# Designing a minibinder for CcgAII

The target is the CcgAII protein from Enterobacterales.

Target sequence: MLEHKFKTVRELKDALNECPDDAEIDISELPNNISRHGLTTVFDGKKVLICEYHDYEIINKYRNIFSELSKTEQSRCGCVYEMYQRNLSTAIDGYLSELTQEDKRKVIQLARAEFDYISPEEITEAIRQNQEDGYCSHGLDPNCCPLGCGDI

Starting minibinder: VDEKEKKLKEIAEELFKELDDDSYNRYFSKKTYRPFKKIKKEVKFLMRLLEKSDDEEKKKYIQKLIKKLIIILIKLLEEAKKKAKQ

In silico complex, binder last:
């Protein structure tokens, strides 16, 4: 990936000159605050993304980490979505503790949007609700579950 | 192989178009939607696993699960529609 920070029109023109004229343009969501830490272009060979430089670094780093966690948890869940979601969310929580509050908010937004993240409080409530309702991990009465929960 | 998988995806997509997380209250309460929502998420997850799997035995197992769960979703939706009409 090729990236170029910019603050001026000249710098932006220079960054775009290194890209094909027919490259698609995308713009990441910018924070709704008055301070910006600088913008960057990121060219991946097909698209030019315009985003905050710090946000690009943080989001890209954690997207890669969470993608690997997701692959691991997909192999461990026994085809049960609720177990996948809980395990992945718990693994993600381990990474959130190392972040500043501002970065944490953005990384949580990524996790919810792309990795089905739920908070520890939401996990606790989901477990309590399943127990109260008598559901198996698939949301059904174990005796009626097509995945064999009642066959034990 | 691909014909059964394609058909299951089409059925699921049509079913999910009628009810998303923002329109469920048309037929369901929050409590009665919970089992439907859980199975919907399970079907979506299984379809992702199906796309990524190279193992034909695992793919057949996942397709069988998806089919069973779709039947349950249809029953839950039909039952909810009957209650909403009464």
């Amino acid at each position: 990936m090729l990236e170029h920070k910019f603050k001026t029109v000249r710098e932006l023109k220079d960054a775009l000159n290194e890209c094909p004229d027919d490259a698609e343009i995308d713009i990441s969501e910018l924070p709704n605050n008055i301070s910006r830490h600088g913008l960057t272009t990121v060219f991946d060979g097909k698209k030019v993304l315009i985003c905050e430089y710090h946000d690009y670094e943080i989001i890209n780093k954690y997207r890669n980490i969470f993608s690997e966690l997701s692959k691991t948890e997909q192999s461990r869940c026994g085809c049960v979505y609720e177990m996948y979601q809980r395990n992945l969310s718990t693994a993600i929580d381990g990474y959130l503790s190392e972040l500043t509050q501002e970065d944490k908010r953005k990384v949580i937004q990524l996790a919810r949007a792309e990795f089905d993240y739920i908070s520890p409080e939401e996990i606790t409530e989901a477990i309590r609700q399943n127990q109260e309702d008598g559901y198996c991990s698939h949301g059904l009465d174990p005796n009626c579950c097509p995945l064999g929960c009642g066959d034990i | 192989v691909d014909e059964k998988e394609k058909k299951l995806k089409e059925i699921a997509e049509e079913l999910f178009k009628e009810l998303d997380d923002d329109s469920y209250n048309r037929y369901f309460s929050k409590k009665t939607y919970r089992p439907f929502k859980k199975i919907k998420k399970e079907v979506k997850f299984l379809m992702r696993l199906l796309e990524k799997s190279d193992d034909e035995e695992k793919k057949k197992y996942i397709q069988k699960l998806i089919k069973k769960l779709i039947i349950i979703l249809i029953k839950l939706l039909e039952e909810a529609k009957k209650k909403a009409k009464q």

All structures and outcomes here are computed rather than measured, so real binding may differ.

## Helices 3 and 4 at the interface

Round 1 makes the edit L49H, and the variant looks, in the prediction, like a worse binder than the starting design. L49, on the binder's helix 3, rests against target Q74 and C79. Histidine keeps only the C79 contact, and the binder's nearby F45 loses touch with target C77. A polar ring probably fits this spot less well than leucine's nonpolar branch. L49 stays.

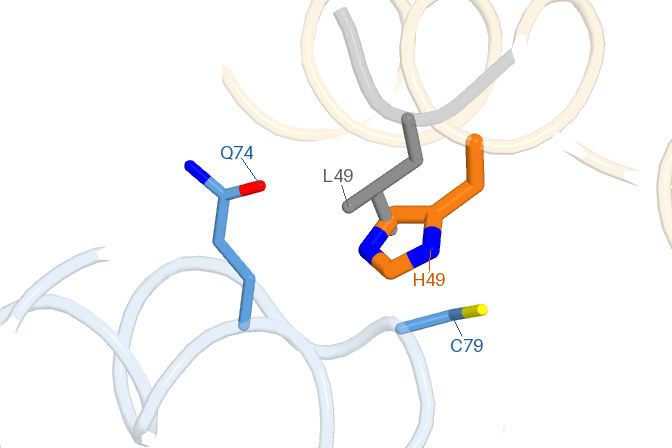
L49H beside target Q74 and C79, with the old side chain in gray, the new one in orange and target residues in blue. Each close-up shows one of several predicted models, with close polar atoms joined by dashes; the text follows the consensus of the predictions, so the two can differ.

Round 2 tries I72V on helix 4, which, per the model, probably leaves recognition of the target intact. Isoleucine lies against target L140 and P146, whereas the shorter valine only grazes target C144. The lost packing seems to contribute little, but nothing is gained, and the starting design remains the best so far.

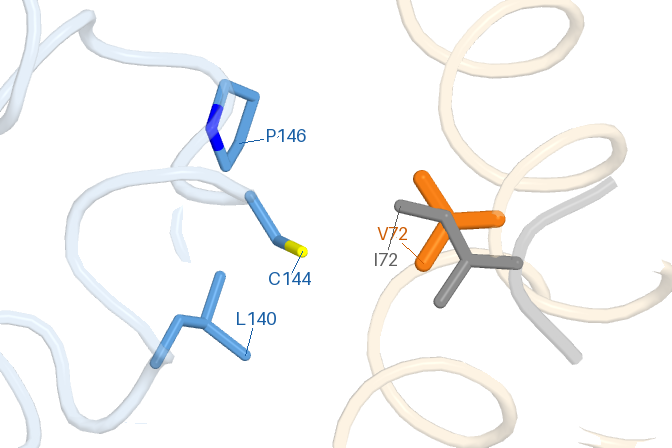
I72V with target L140, C144 and P146.

Round 3 combines P35L, K38Q, E42V and R48L, for a large predicted loss of affinity. The model cannot place this variant reliably, so we can only read what is given up. The binder's K38 forms a salt bridge with target E82 and a hydrogen bond with target N130, and its E42 hydrogen-bonds to the backbone of target Y81. Glutamine lacks the charge for that bridge, and valine's side chain cannot hydrogen-bond. P35 and R48 only skim the target. The polar losses are plausible causes, though no edit is isolated, and the set is dropped.

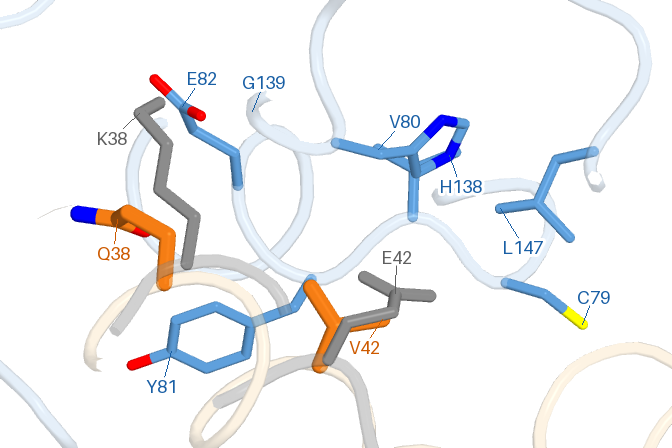
K38Q and E42V laid onto the earlier design's pose, near target V80, Y81, E82 and H138.

Round 4 tests R48L alone, and modeling suggests that the binder gains affinity. Arginine brushes target Y84, and leucine brushes target Q74 instead, while the binder's K41 picks up a salt bridge to target D116. Removing a charge from the rim may help its neighbors settle, but such light contacts leave the reason uncertain. R48L is carried forward, a reminder that a losing combination can hide a useful edit.

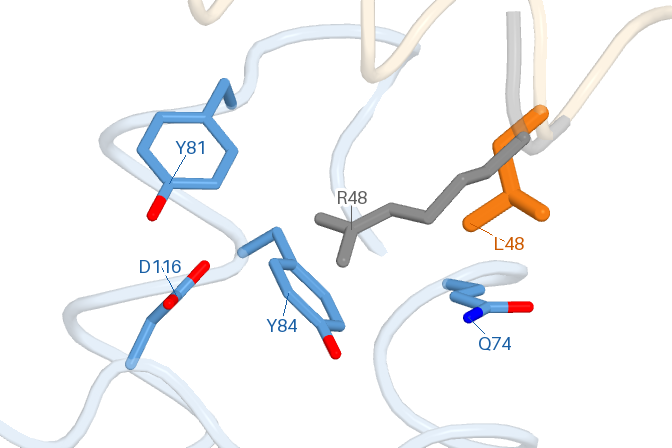
R48L with target Q74, Y81, Y84 and D116.

Round 5 makes F45I, which the model sees as a far worse binder than the best design so far. F45, on helix 3, nestles among target C77, C79, V80, Y81 and Y84, and with isoleucine there is no dependable model of the complex. Both side chains are hydrophobic, so the difference probably lies in size and shape: a broad, flat ring can cover a patch that a shorter, branched chain cannot. F45 stays.

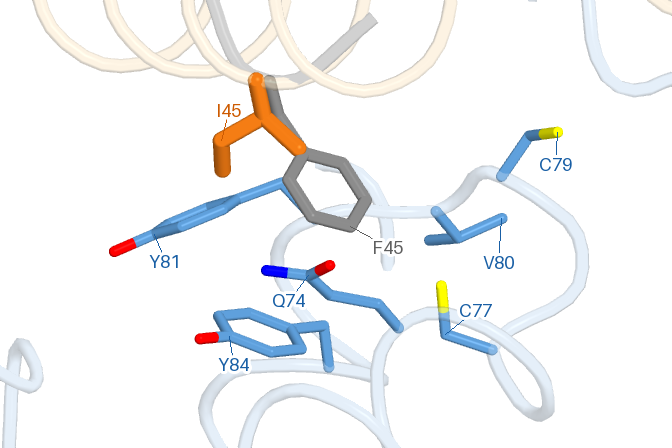
F45I laid onto the earlier design's pose, among target C77, C79, V80, Y81 and Y84.

Round 6 brings together L49M, K58Y, L69A and I72L, which, per the model, probably impair recognition. Methionine at 49 holds target C79 but lets go of Q74, as histidine did. On helix 4, alanine at 69 loses leucine's contact with target P146, while the new Y58 reaches target C79. Position 72 has no lasting contact in either this variant or the design it comes from. Thinner packing at 49 or 69 could explain the result, and none of these edits is kept.

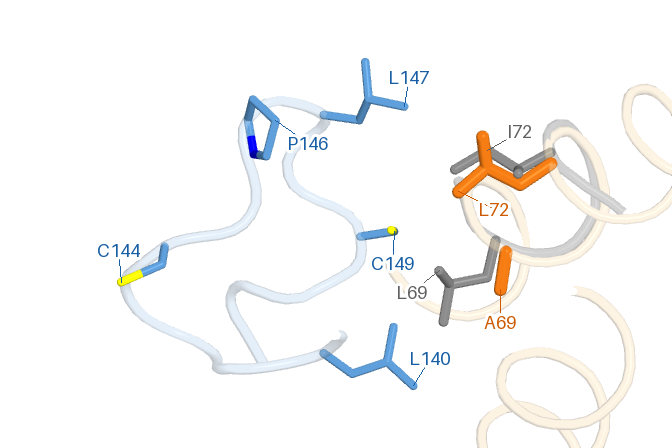
I72L and L69A near target L140, C144, P146 and L147.

## The ends of helix 3 and the binder's outer surface

Round 7 makes P35H and yields a predicted gain in affinity. Both proline and histidine lean on target Y135, so the new contacts appear around the edit. The binder's K31 now meets target D133 and hydrogen-bonds to its backbone, and K38 also reaches target Y135, although I39 slips away from target L140. Proline constrains the backbone and lacks an amide hydrogen, so replacing it may let this part of helix 3 sit more closely. P35H joins R48L in the best design so far.

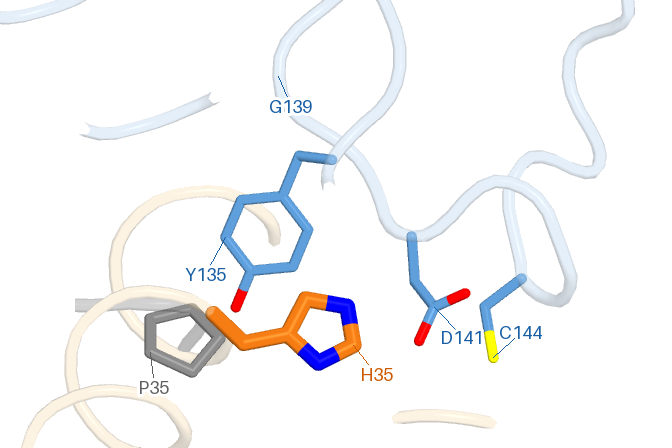
P35H with target Y135, G139, D141 and C144.

Round 8 tries I74K, and modeling suggests that the binder retains its affinity. Neither side chain at this helix 4 position engages the target, which probably explains why such a different chemistry is tolerated. The edit is not adopted.

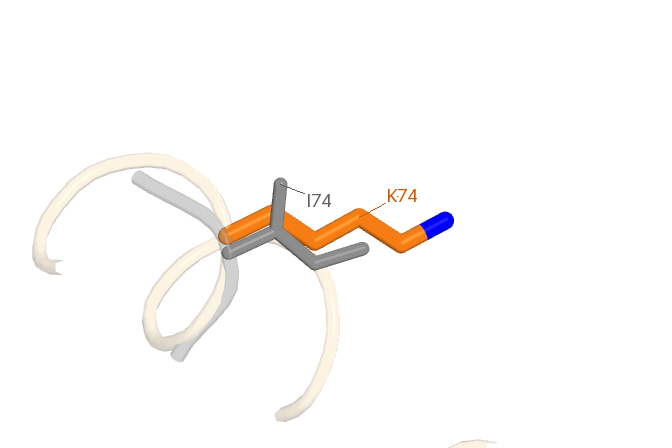
I74K, with no target residue close enough to be drawn.

Round 9 makes K52Y, and the variant is predicted to be neither a better nor a worse binder. Tyrosine, like lysine, only grazes target Q74 from the far end of helix 3. The binder's I62 gains a contact with target C79, to no evident benefit, and K52 stays.

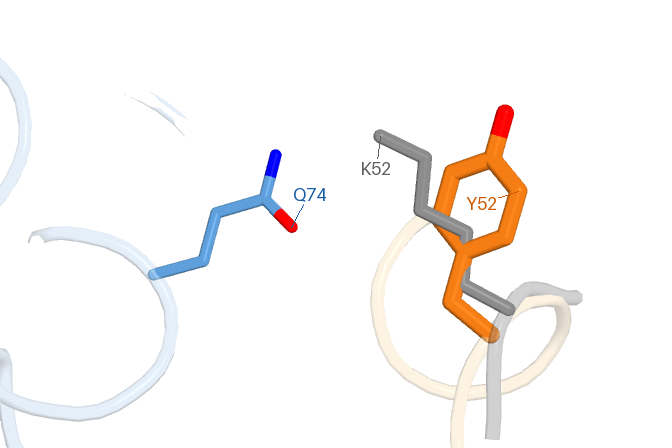
K52Y beside target Q74.

## The middle of helix 3 and its surroundings

Round 10 combines K17A, S23V, I39L and E42Q, which, per the model, probably enhance recognition. Positions 17 and 23, on helices 1 and 2, make no regular target contact before or after, and L39 gives up isoleucine's faint touch on target L140. The clearest change is at 42. Glutamate lies against target V80 and hydrogen-bonds to the backbone of Y81. Glutamine bonds to the backbone of both target C79 and Y81, and trades the V80 contact for L140.

An amide can donate as well as accept hydrogen bonds, and it brings no negative charge near target E82. That makes E42Q an attractive explanation, but it is not tested alone. All four edits are carried forward.

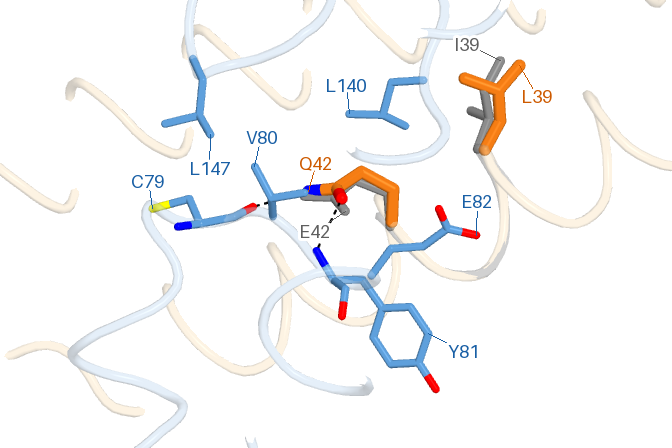
E42Q and I39L with target C79, V80, Y81, E82 and L140.

Round 11 makes D2S, D21N, H35E and K52G, with predicted affinity about level. The loop positions 2 and 21 stay clear of the target, and glycine at 52 sheds a marginal contact with target Q74. H35 lies against target Y135 and D141, whereas glutamate loses that packing and sets a negative charge near D141. We might expect a penalty, and the contacts do not explain its absence. The best design so far is unchanged.

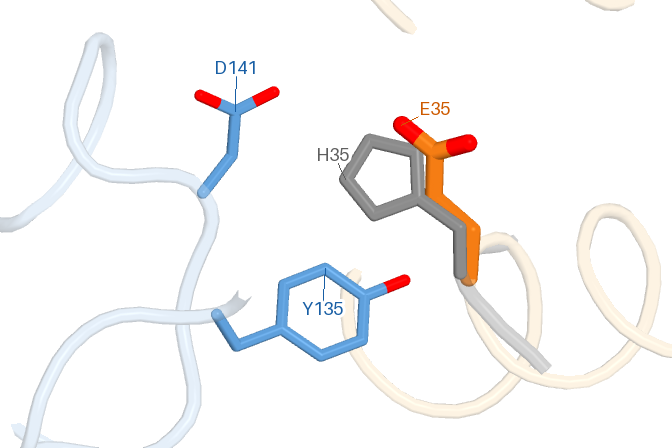
H35E with target Y135 and D141.

Round 12 introduces R34L, Q42K, F45P and Y61W, and modeling suggests that the binder loses much of its affinity. No trustworthy binding arrangement emerges. Leucine cannot keep R34's salt bridge to target D133, and lysine replaces the amide that bonds to target C79 and Y81. Proline removes the F45 ring and probably distorts helix 3. On helix 4, tryptophan lacks the hydroxyl with which Y61 can hydrogen-bond to the backbone of target P146. Round 5 makes F45P a strong suspect, but any of these could contribute, and all are discarded.

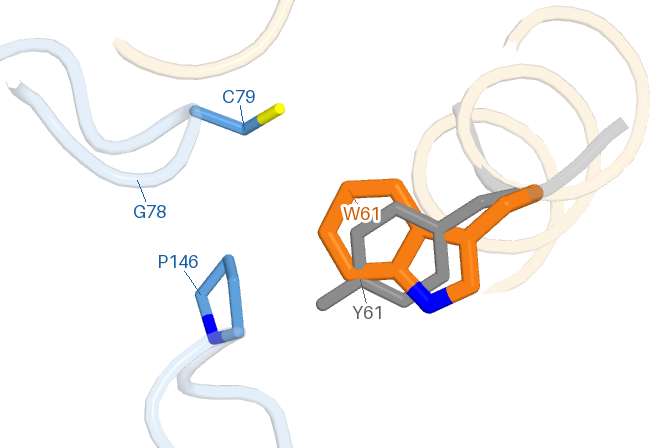
Y61W laid onto the earlier design's pose, near target G78, C79 and P146.

Round 13 combines R34E, Q42F, L46E and L69F, and the modeled variant looks like a far worse binder. Reversing the charge at 34 ends its contacts with target Q129 and D133. F42 meets target Y81, E82, H138 and L140, but cannot make glutamine's backbone hydrogen bonds. E46 still touches target C79, now with a charged side chain in place of a nonpolar one, and F69 shifts from target C144 to P146.

Elsewhere, the binder's K38 loses its bridge to target E82, and Y61 loses its bond to target P146. Fresh packing by K31, H35 and L39 apparently cannot make up for the missing polar interactions. The set is dropped.

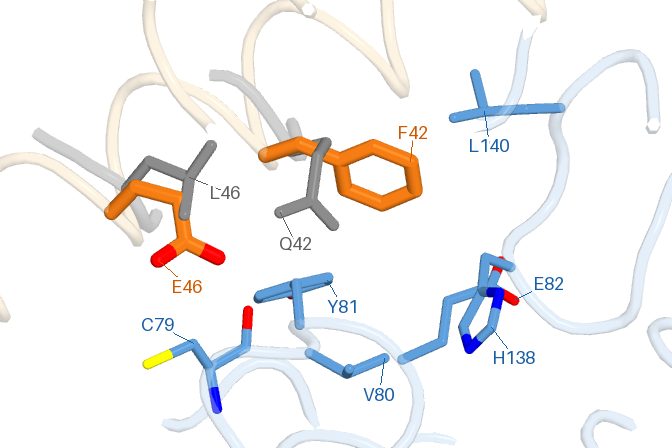
Q42F and L46E with target C79, Y81, E82, H138 and L140.

Round 14 tests Q42R alone, which, per the model, probably impairs recognition severely. Arginine forms salt bridges with target E82 and D141, but abandons the backbone of target C79 and Y81. The binder's K38 loses target E82 and Y135, and F45 loses target V80. The long, charged side chain seems to compete with K38 and unsettle the surrounding fit. A new salt bridge has to be weighed against what it displaces, and Q42 stays.

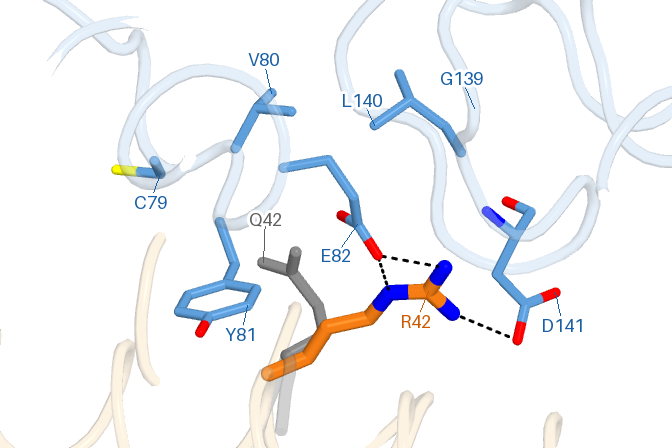
Q42R with target C79, Y81, E82, L140 and D141.

## Around target Q74, C79 and C144

Round 15 makes K52Q, with no clear change in predicted affinity. Glutamine skims target Q74 just as lysine does. Together with the tyrosine and glycine variants, this suggests that position 52 is too peripheral to matter much. K52 is retained.

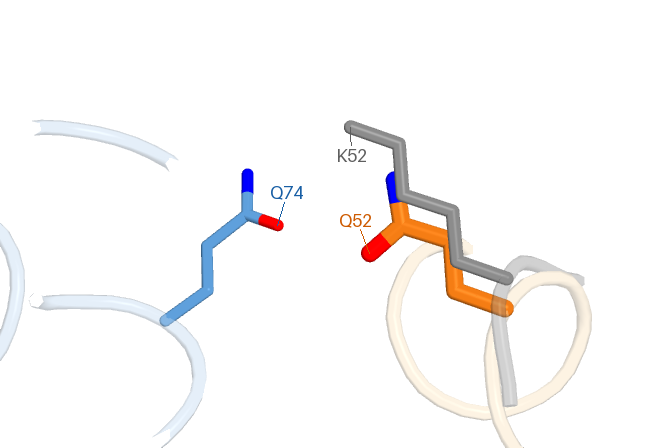
K52Q beside target Q74.

Round 16 combines E5H, K58E, K67E and L69V, and modeling suggests that the binder holds its affinity. Positions 5, 58 and 67 have no persistent target contact before or after, which may be why even charge reversals pass unnoticed. Valine at 69 keeps leucine's contact with target C144, and the binder's L65 gains one with target C79. With no advantage, the edits are left behind.

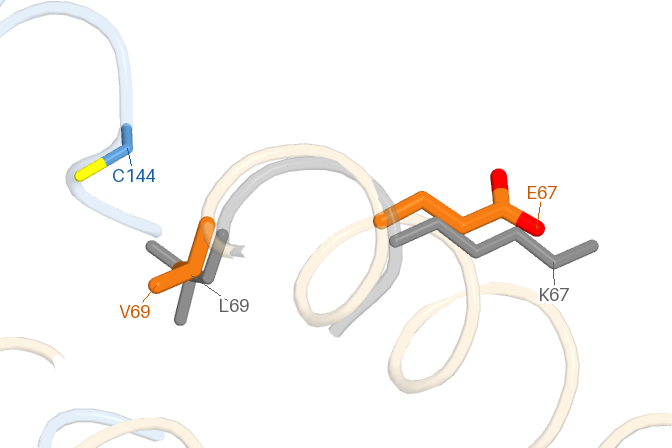
L69V and K67E with target C144.

Round 17 makes L49P, and the variant looks, in the model, like a worse binder than the best design so far. Proline loses target Q74 and hardly reaches C79, and it may also strain helix 3. Every replacement tried at 49 gives up the Q74 contact. The K41 bridge to target D116 from round 4, which has since lapsed, returns without rescuing the variant. L49 stays.

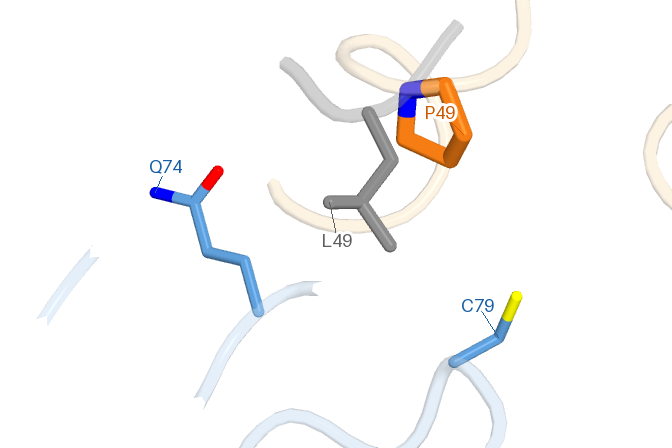
L49P with target Q74 and C79.

## The whole interface

The best design overall is the one from round 10, carrying K17A, S23V, P35H, I39L, E42Q and R48L. It is predicted to bind far better than the starting design, and its interface is modeled with confidence.

Final minibinder: VDEKEKKLKEIAEELFAELDDDVYNRYFSKKTYRHFKKLKKQVKFLMLLLEKSDDEEKKKYIQKLIKKLIIILIKLLEEAKKKAKQ

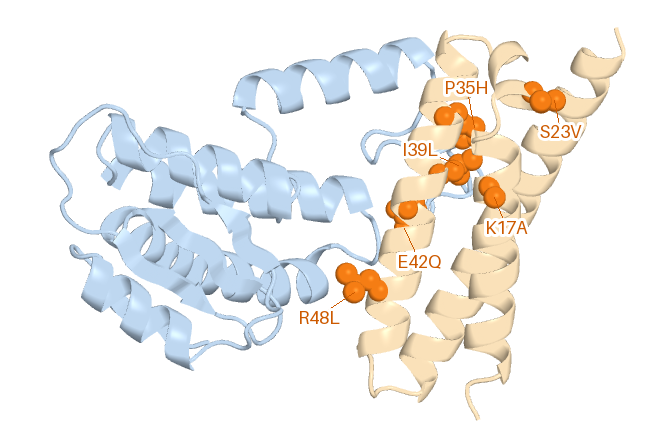
The final complex, with the target in pale blue, the binder in pale orange and side chains that differ from the start as orange spheres.

The predictions favor a binder whose helix 3 sets an aromatic ring, F45, against the target patch from C77 to Y84, with leucines at 46 and 49 covering target C79 and L49 also reaching Q74. Beside it, they favor glutamine at 42, bonding to the backbone of target C79 and Y81. Positive side chains at 34 and 38 pair with target D133 and E82, though neither position is tested alone. Histidine is preferred to proline at 35, and leucine to arginine at 48.

Helix 4 adds Y61's hydrogen bond to target P146 and nonpolar contacts from 65, 69 and 72, and valine seems adequate at 69 or 72. Positions 52 and 74 appear permissive. The changes to avoid, according to the predictions, are losing the ring at 45, putting arginine at 42, placing histidine or proline at 49, and trading the polar interactions of 34, 38 and 42 for extra packing.